Designing an antibody Fv against ribosomal protein bS20

The target is small ribosomal subunit protein bS20 from Bacteroidota: MPCCFCIISVVQERLHNRYYAKTTRNAIKKLRETTEKEAAAEQYPVVAAMLDKLAKNNVIHKNKANNLKSQLAQHVNNL

The starting Fv, numbered sequentially along each chain, is: VH: QVQLQQPGAELVKPGASVKLSCKASGYTFTDYNMHWVKQRPGHGLEWIGEILPKKGITNYNEKIQKKATLTADKSSSTAFMQLSSLTSEDSAVYYCARGENLDYMDVWGAGTTVTVSS VL: DILLTQSPAILSVSPGERVSFSCRASQSVSALLHWYQQRTNGSPRLLIKYGTILASGIPSRFSGSGSGTDFTLSINSVESEDIANYYCQQDFSNRPTFGSGTKLEIK

A model of the two together, with the target as the first chain:
């Protein structure tokens, strides 16, 4: 029989991960909308780390995280 | 000015409960998560849990015995931590701290010193 | 579970010297490693976020480096106000953990 405390903990973890995914998407959008190279370069390592965390938690596949990181790095480099 | 206001001290008896408050000001309370951190005198920092006030989502430290229940009152911009079944090991300073992006803790309260006296 | 090992436990230096604090993670935390200062009788203060980014209002003598498992906090010219405990904290897992801290003393 599953522990009631364990079940509650799993539900809260999934909700936390979904909220973090939303926060990450918002950070990606903000970085894509940033047109000053210096400001974008400051944001990129933060967004990249957020993507790494989503992949670690199996919210997204690591291939998707790596593809997004590559696209965002190119955005910053082309500014 | 972003501030987190905590009462300075609470004296409680063993076996009792206490509800610690953390009143936020100077920012939109629902846009940031709130962390709670325990520090016994002369010791390091132990993360207790966090609450995302907008939706009431909580995340607790599963590696310690659960004594805390986190709540938030959006209308008063106040986060609460209720500690139950207190023992002398629960005597500590308890900090609330604001988190950005569910990550680092950028603003800290001054802490509430809880003393559990037998 | 991600363990953060800080070394040494105590650093003793003279004013004006360069000092470095080490934090080693038991597994990669990407760049999700943050540094805090706590003066005696004070609350923690964020110094460095994401391993390398100086927090708002922190003097430029503080810097951070590293990613993955090995992280360093540096003060390039120690001042008396820097007497404090220094903690690293990871947020790569959904359960943040802190290192045990390094105390900075001035000779």
């Amino acid at each position: 029989m599953p522990c009631c405390f364990c079940i509650i903990s799993v539900v809260q973890e999934r909700l936390h991960n979904r909220y973090y995914a939303k926060t990450t998407r918002n950070a990606i959008k903000k970085l894509r909308e940033t047109t000053e190279k210096e400001a974008a370069a400051e944001q990129y390592p933060v967004v990249a780390a957020m993507l790494d965390k989503l992949a670690k938690n199996n919210v997204i596949h690591k291939n998707k995280a790596n593809n997004l990181k590559s696209q965002l790095a190119q955005h910053v480099n082309n500014l | 000015q972003v501030q987190l206001q905590q009462p300075g001290a609470e004296l409680v008896k063993p076996g009792a409960s206490v509800k610690l408050s953390c009143k936020a000001s100077g920012y939109t309370f629902t846009d940031y998560n709130m962390h709670w951190v325990k520090q016994r005198p002369g010791h390091g920092l132990e993360w207790i849990g966090e609450i995302l006030p907008k939706k009431g989502i909580t995340n607790y430290n599963e590696k310690i015995q659960k004594k805390a229940t986190l709540t938030a009152d959006k209308s008063s911009s106040t986060a609460f931590m209720q500690l139950s079944s207190l023992t002398s090991e629960d005597s500590a300073v308890y900090y609330c701290a604001r988190g950005e992006n569910l990550d680092y803790m950028d603003v800290w309260g001054a802490g509430t010193t809880v003393t559990v006296s037998s | 579970d991600i363990l953060l090992t800080q070394s040494p436990a105590i650093l003793s230096v003279s004013p004006g010297e360069r000092v470095s604090f080490s934090c080693r993670a038991s597994q990669s935390v990407s760049a999700l490693l943050h540094w805090y200062q706590q003066r005696t009788n004070g609350s923690p203060r964020l110094l460095i976020k994401y391993g390398t980014i100086l927090a708002s209002g922190i003097p430029s003598r503080f810097s951070g480096s590293g990613s993955g498992t090995d992280f360093t906090l540096s003060i390039n010219s120690v001042e008396s106000e820097d007497i404090a405990n220094y903690y690293c904290q990871q947020d790569f897992s959904n359960r943040p953990t802190f290192g045990s801290g390094t105390k900075l003393e001035i000779k």

All structures and binding outcomes here come from computation, not experiment.

Trial 1 applies VH Asn59Ala + VL Ser30Arg + VL Phe92Leu, and predicted binding is far weaker than at the start. VL Ser30 originally hydrogen-bonds to target Asp52, VL Phe92 rests against target Asp52, Lys53 and Lys56, and VH Asn59 grazes target His16. The variant has no reliable pose, and the blame cannot be assigned to any one replacement.

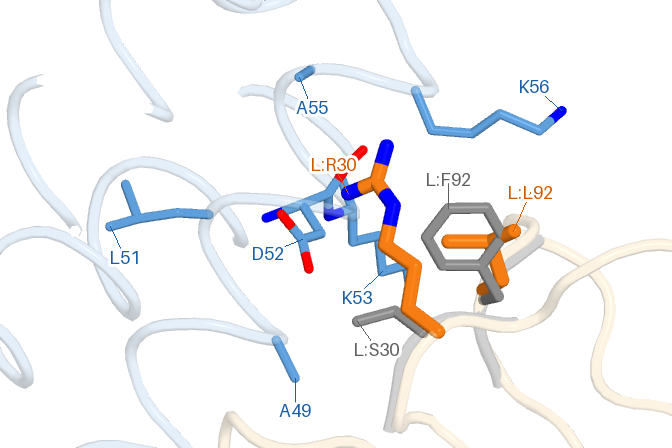
VL Phe92Leu and Ser30Arg are overlaid on the earlier pose near target Asp52, Lys53 and Lys56, with old side chains gray, new ones orange and target residues blue. These views use one predicted model apiece and draw its polar contacts as dashes; the text goes by what most predictions agree on, which may be fewer bonds.

Trial 2 makes VL Phe92Ile, which leaves predicted binding about the same. The CDR-L3 isoleucine keeps contact with target Lys53 and Lys56 but lets go of Asp52. Its backbone hydrogen-bonds to target Asn57, while VL Asn94 loses its bond to that residue. An aromatic ring thus seems dispensable here, and the starting design stays.

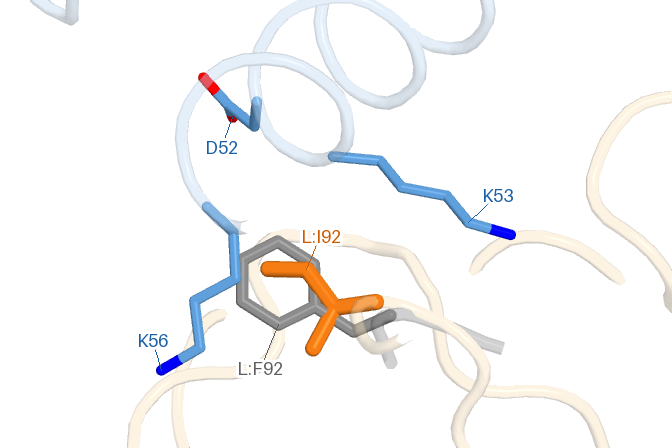
VL Phe92Ile is shown with target Asp52, Lys53 and Lys56.

Trial 3 makes VH Asn59Tyr, and the modelled interface improves. Where asparagine only brushes target His16, this CDR-H2 tyrosine lies against Gln12, Glu13 and His16 and hydrogen-bonds to Glu13. VH Leu102 and VL Asn94 also settle against target His16. A large ring with a polar tip probably fills space along the helix that asparagine cannot reach. This becomes the best design so far.

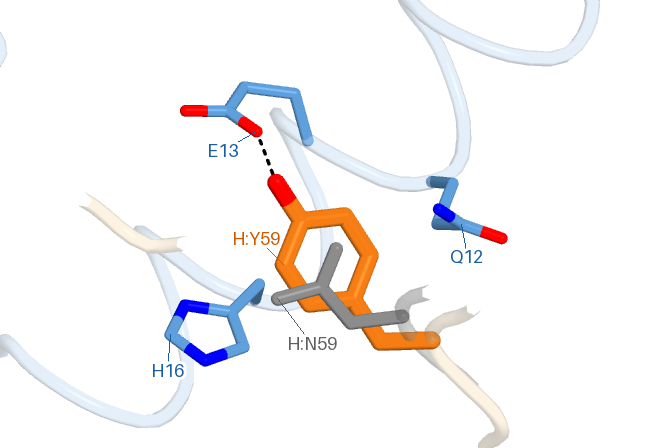
VH Asn59Tyr is shown with target Gln12, Glu13 and His16.

Trial 4 makes VL Phe92Gln, which is expected to hurt greatly. The phenylalanine covers target Asp52, Lys53 and Lys56, whereas the glutamine variant cannot be placed with confidence. Lysine has a long hydrocarbon stem that suits a nonpolar neighbor, so losing that packing may matter in this setting. Phenylalanine stays.

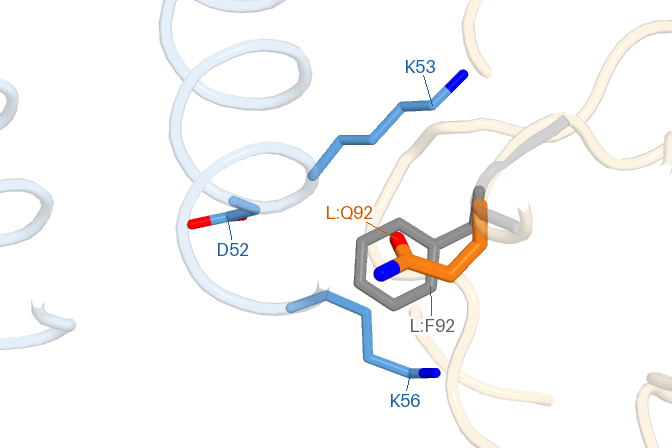
VL Phe92Gln is overlaid on the earlier pose beside target Asp52, Lys53 and Lys56.

Trial 5 combines VH Leu102Pro + VL Ile53Leu + VL Asp91Asn and outperforms the best design so far in silico. In CDR-H3, proline keeps leucine's packing on target Tyr19 and Tyr20 but gives up His16. VL residue 53 remains at the fringe near target Glu42 and Val46, and VL residue 91 keeps its backbone hydrogen bond to target Lys53. VH Glu62 gains a bond to target Ser9. Proline may stiffen the loop, but the contacts do not single out a cause. All three replacements carry forward.

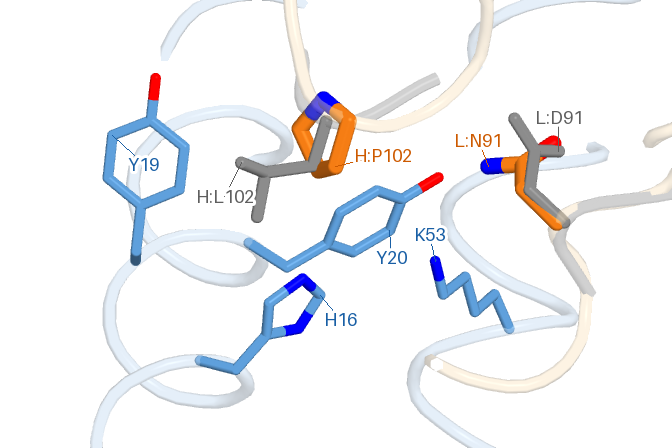
VH Leu102Pro and VL Asp91Asn are shown with target His16, Tyr19, Tyr20 and Lys53.

Trial 6 makes VL Phe92Met, with no appreciable change in predicted binding. Like isoleucine, methionine holds target Lys53 and Lys56 and releases Asp52, while VL Gln27 gains a hydrogen bond to target Lys56. A flexible nonpolar chain appears to be an adequate substitute, but it is not adopted here.

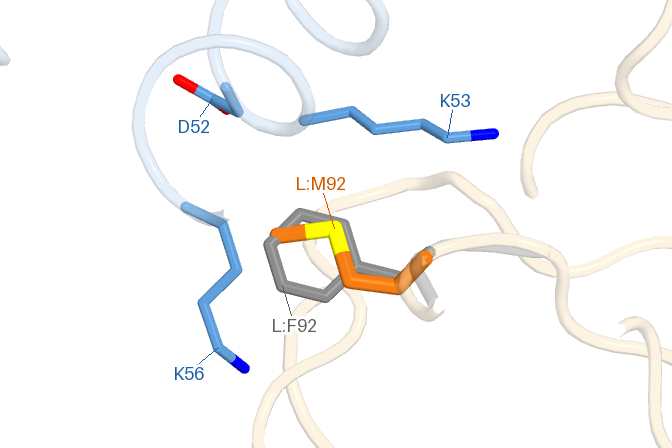
VL Phe92Met is shown with target Asp52, Lys53 and Lys56.

Trial 7 applies VH Tyr59Asp + VL Tyr50Lys + VL Phe92Glu + VL Ser93Pro, and the modelled interface deteriorates sharply. No dependable pose emerges. Three packing rings become charged groups: VH Tyr59 by target Glu13, VL Tyr50 on target Val46, and VL Phe92 by the lysines. VL Ser93 has only a glancing contact with target Lys53 to lose. Lost packing is a plausible cause, though the effects cannot be separated. The set is dropped.

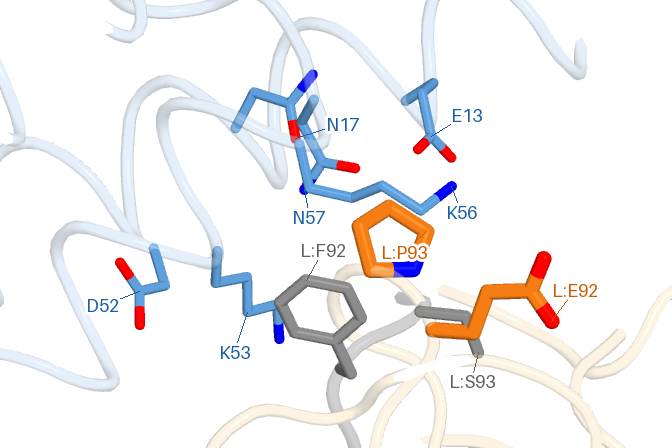
VL Phe92Glu and Ser93Pro are overlaid on the earlier pose near target Asp52, Lys53, Lys56 and Asn57.

Trial 8 combines VH Leu52Gln + VH Thr58Ser + VL Tyr50Leu + VL Phe92Gln and performs about level with the best design so far in silico. VH Gln52 still meets target Tyr19, VH Ser58 loses a faint contact with target Gln12, and VL Leu50 covers target Ala49 as well as Val46. VL Gln92 now packs against target Lys56 and hydrogen-bonds to the Lys53 backbone and, through its own backbone, to Asn57. Against these gains, VH Pro102 leaves the target tyrosines and VL Ser30 loses its bond to target Asp52. The contrast with trial 4 suggests that tolerance of glutamine depends on the surrounding sequence. Nothing carries forward.

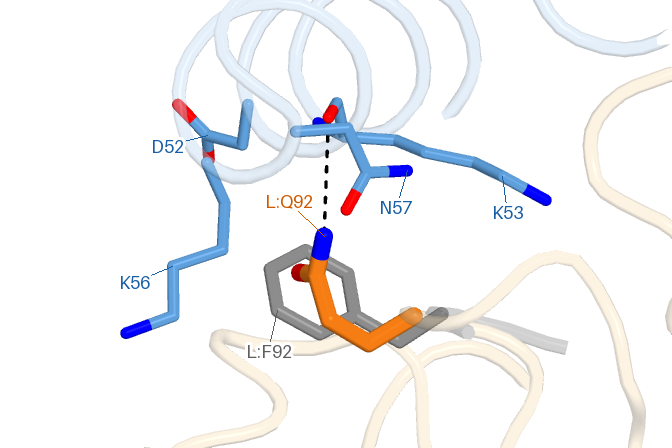
VL Phe92Gln is shown with target Asp52, Lys53, Lys56 and Asn57.

Trial 9 makes VL Asn91Leu, and predicted binding is weaker. The backbone hydrogen bond to target Lys53 survives, but VH Pro102 trades target Tyr19 for Met50, and new bonds elsewhere do not compensate. A nonpolar side chain may sit poorly near the lysine's charge, although the contacts give no clear explanation. Asparagine stays.

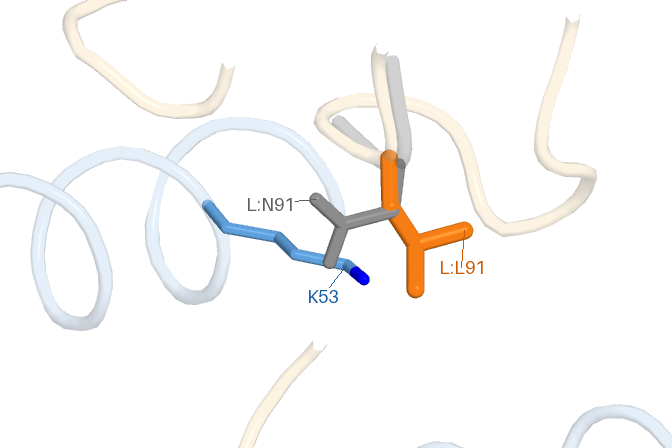
VL Asn91Leu is shown with target Lys53.

Trial 10 applies VH Pro102His + VH Asp103Ser + VL Phe92Met and underperforms badly in silico. VH Pro102 no longer rests on target Tyr19 and Tyr20, and the hydrogen bond from VH Asp103 to target Tyr20 disappears. The Fv shifts, leaving both new VH residues skimming target Asn77 and VL Met92 against target Lys37 and Glu38. Since methionine alone is neutral in trial 6, suspicion falls on the CDR-H3 pair. The set is discarded.

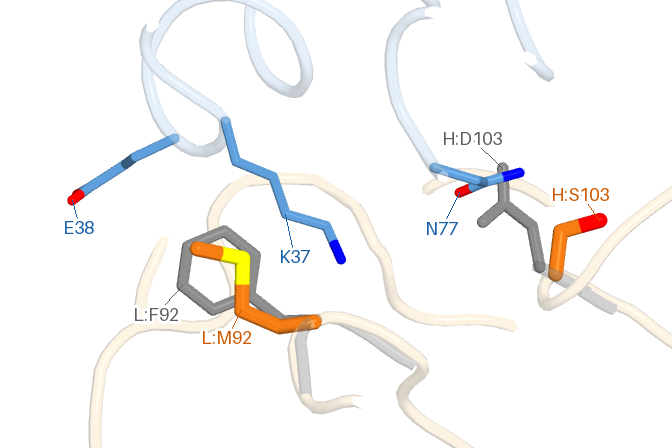
VL Phe92Met and VH Asp103Ser are shown with target Lys37, Glu38 and Asn77, the old binder overlaid on the new pose.

Trial 11 combines VH Tyr59Asn + VH Pro102Asp + VL Phe92Met + VL Asn94Leu, and predicted binding is much weaker. Reverting VH Tyr59 undoes the packing and hydrogen bond gained in trial 3. VL Leu94 touches target Glu13 and His16 but cannot reproduce asparagine's bonds to Glu13, Asn17 and Asn57. VH Asp102 bonds to target His16 yet leaves Tyr19, while VL Met92 preserves phenylalanine's contacts. Several losses probably add up, and none of these replacements is kept.

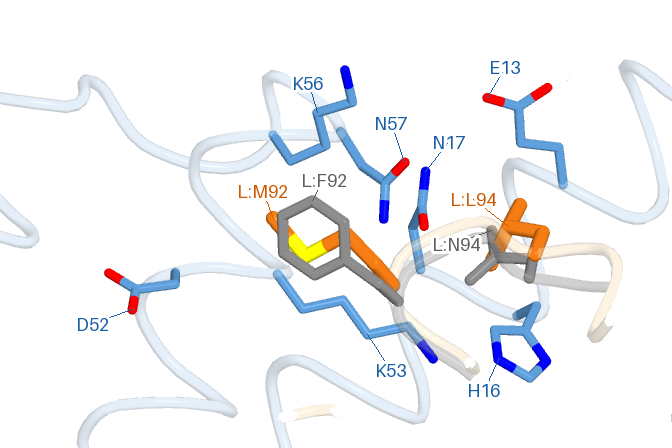
VL Asn94Leu and Phe92Met are shown with target Glu13, His16, Asn17, Lys53, Lys56 and Asn57.

Trial 12 applies VH Tyr32His + VH Asn33Met + VL Leu32Asn + VL Phe92Met, a set that is expected to help. In CDR-H1, His32 comes just within reach of target Tyr19, and Met33 packs against that ring without asparagine's hydrogen bond. VL Asn32 touches target Ala49 and Lys53 more lightly than leucine does, and VL Met92 retains phenylalanine's partners. VL Asn91 adds a side-chain hydrogen bond to target Lys53. Methionine's fit to an aromatic ring and more polar surroundings for the lysine may both contribute. The four together give the new best design so far.

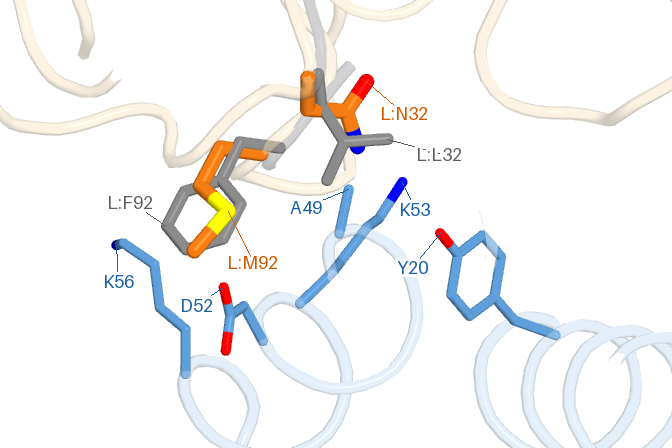
VL Phe92Met and Leu32Asn are shown with target Tyr20, Ala49, Asp52, Lys53 and Lys56.

Trial 13 makes VH Glu50Tyr, and the modelled interface deteriorates greatly. Tyrosine still hydrogen-bonds to target His16 and adds packing, but VH Thr58 loses its bond to target Gln12 and VL Asn91 its side-chain bond to target Lys53. The bulky ring may disturb the fit, or the histidine may prefer a carboxylate partner. Glutamate stays.

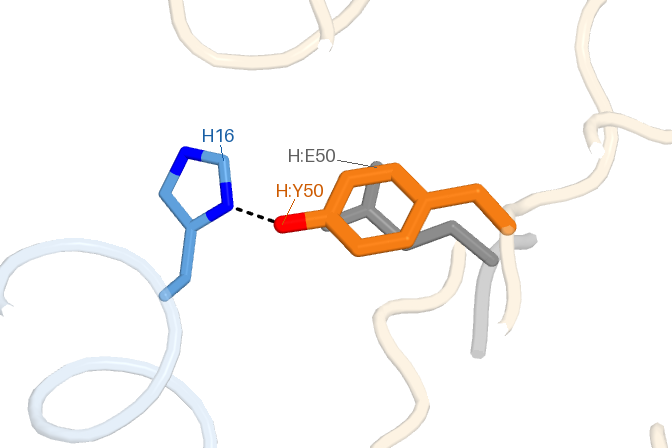
VH Glu50Tyr is shown with target His16.

Trial 14 combines VH Asn101Tyr + VL Thr52Ser + VL Asn91His and underperforms in silico. VH residue 101 loses its light touch on target Val46 and Met50, and VL residue 52 makes no lasting contact either way. VL His91 keeps only the backbone bond to target Lys53, while VL Asn94 loses its bonds to target Lys53 and Asn57. Disruption of this polar network is a plausible cause, and the set is dropped.

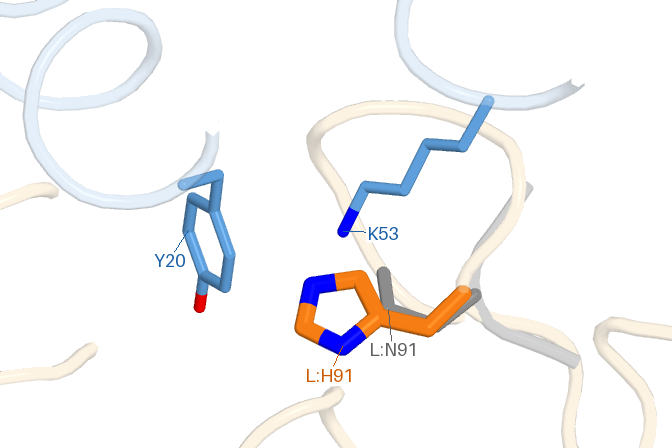
VL Asn91His is shown with target Tyr20 and Lys53.

Trial 15 makes VH Asp31Phe, and predicted binding is essentially unchanged. Both side chains merely skirt target Tyr19, and a regained bond from VH Glu62 to target Ser9 brings no clear benefit. This CDR-H1 position seems too peripheral for a ring to help, so aspartate stays.

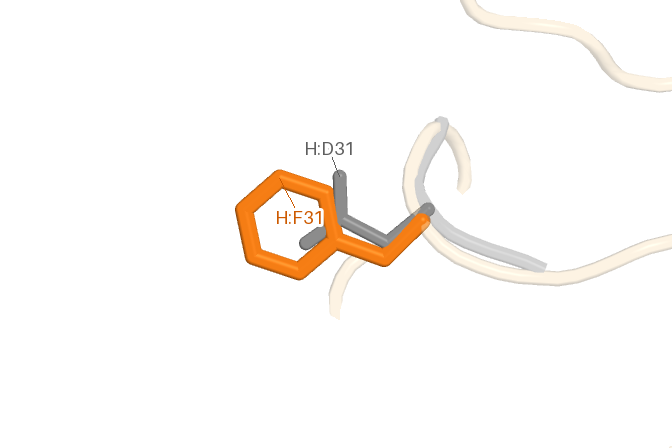
VH Asp31Phe is shown, with no target residue near enough to draw.

The overall best design comes from trial 12, with a confidently modelled interface and much stronger predicted binding than the start. It carries VH Tyr32His + VH Asn33Met + VH Asn59Tyr + VH Leu102Pro + VL Leu32Asn + VL Ile53Leu + VL Asp91Asn + VL Phe92Met.

Its sequence is: VH: QVQLQQPGAELVKPGASVKLSCKASGYTFTDHMMHWVKQRPGHGLEWIGEILPKKGITYYNEKIQKKATLTADKSSSTAFMQLSSLTSEDSAVYYCARGENPDYMDVWGAGTTVTVSS VL: DILLTQSPAILSVSPGERVSFSCRASQSVSANLHWYQQRTNGSPRLLIKYGTLLASGIPSRFSGSGSGTDFTLSINSVESEDIANYYCQQNMSNRPTFGSGTKLEIK

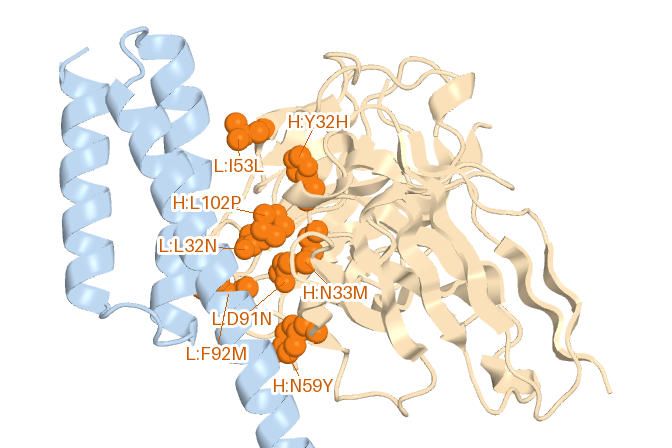
The final complex has the target in pale blue, the binder in pale orange and the side chains that differ from the start as orange spheres.

The predictions favor a binder that covers two helical stretches of bS20. Along target Gln12 to Tyr20, they favor tyrosine at VH 59, the only replacement shown to help on its own, and glutamate at VH 50 facing His16. VH Met33, Leu52 and Pro102 supply nonpolar packing around the target tyrosines, and VH Asp103 links target Tyr20 to a salt bridge with Lys53.

Along target Val46 to Asn57, they favor hydrogen-bonding side chains at VL 30, 91 and 94, packing on Val46 and Ala49 from VL 50, and methionine, phenylalanine or isoleucine at VL 92 against the lysines. They disfavor tyrosine at VH 50 and leucine at VL 91, and make glutamine at VL 92 a risk. Combinations that replace packing rings with charges, or alter VH Pro102 and Asp103 together, also fare poorly in the models.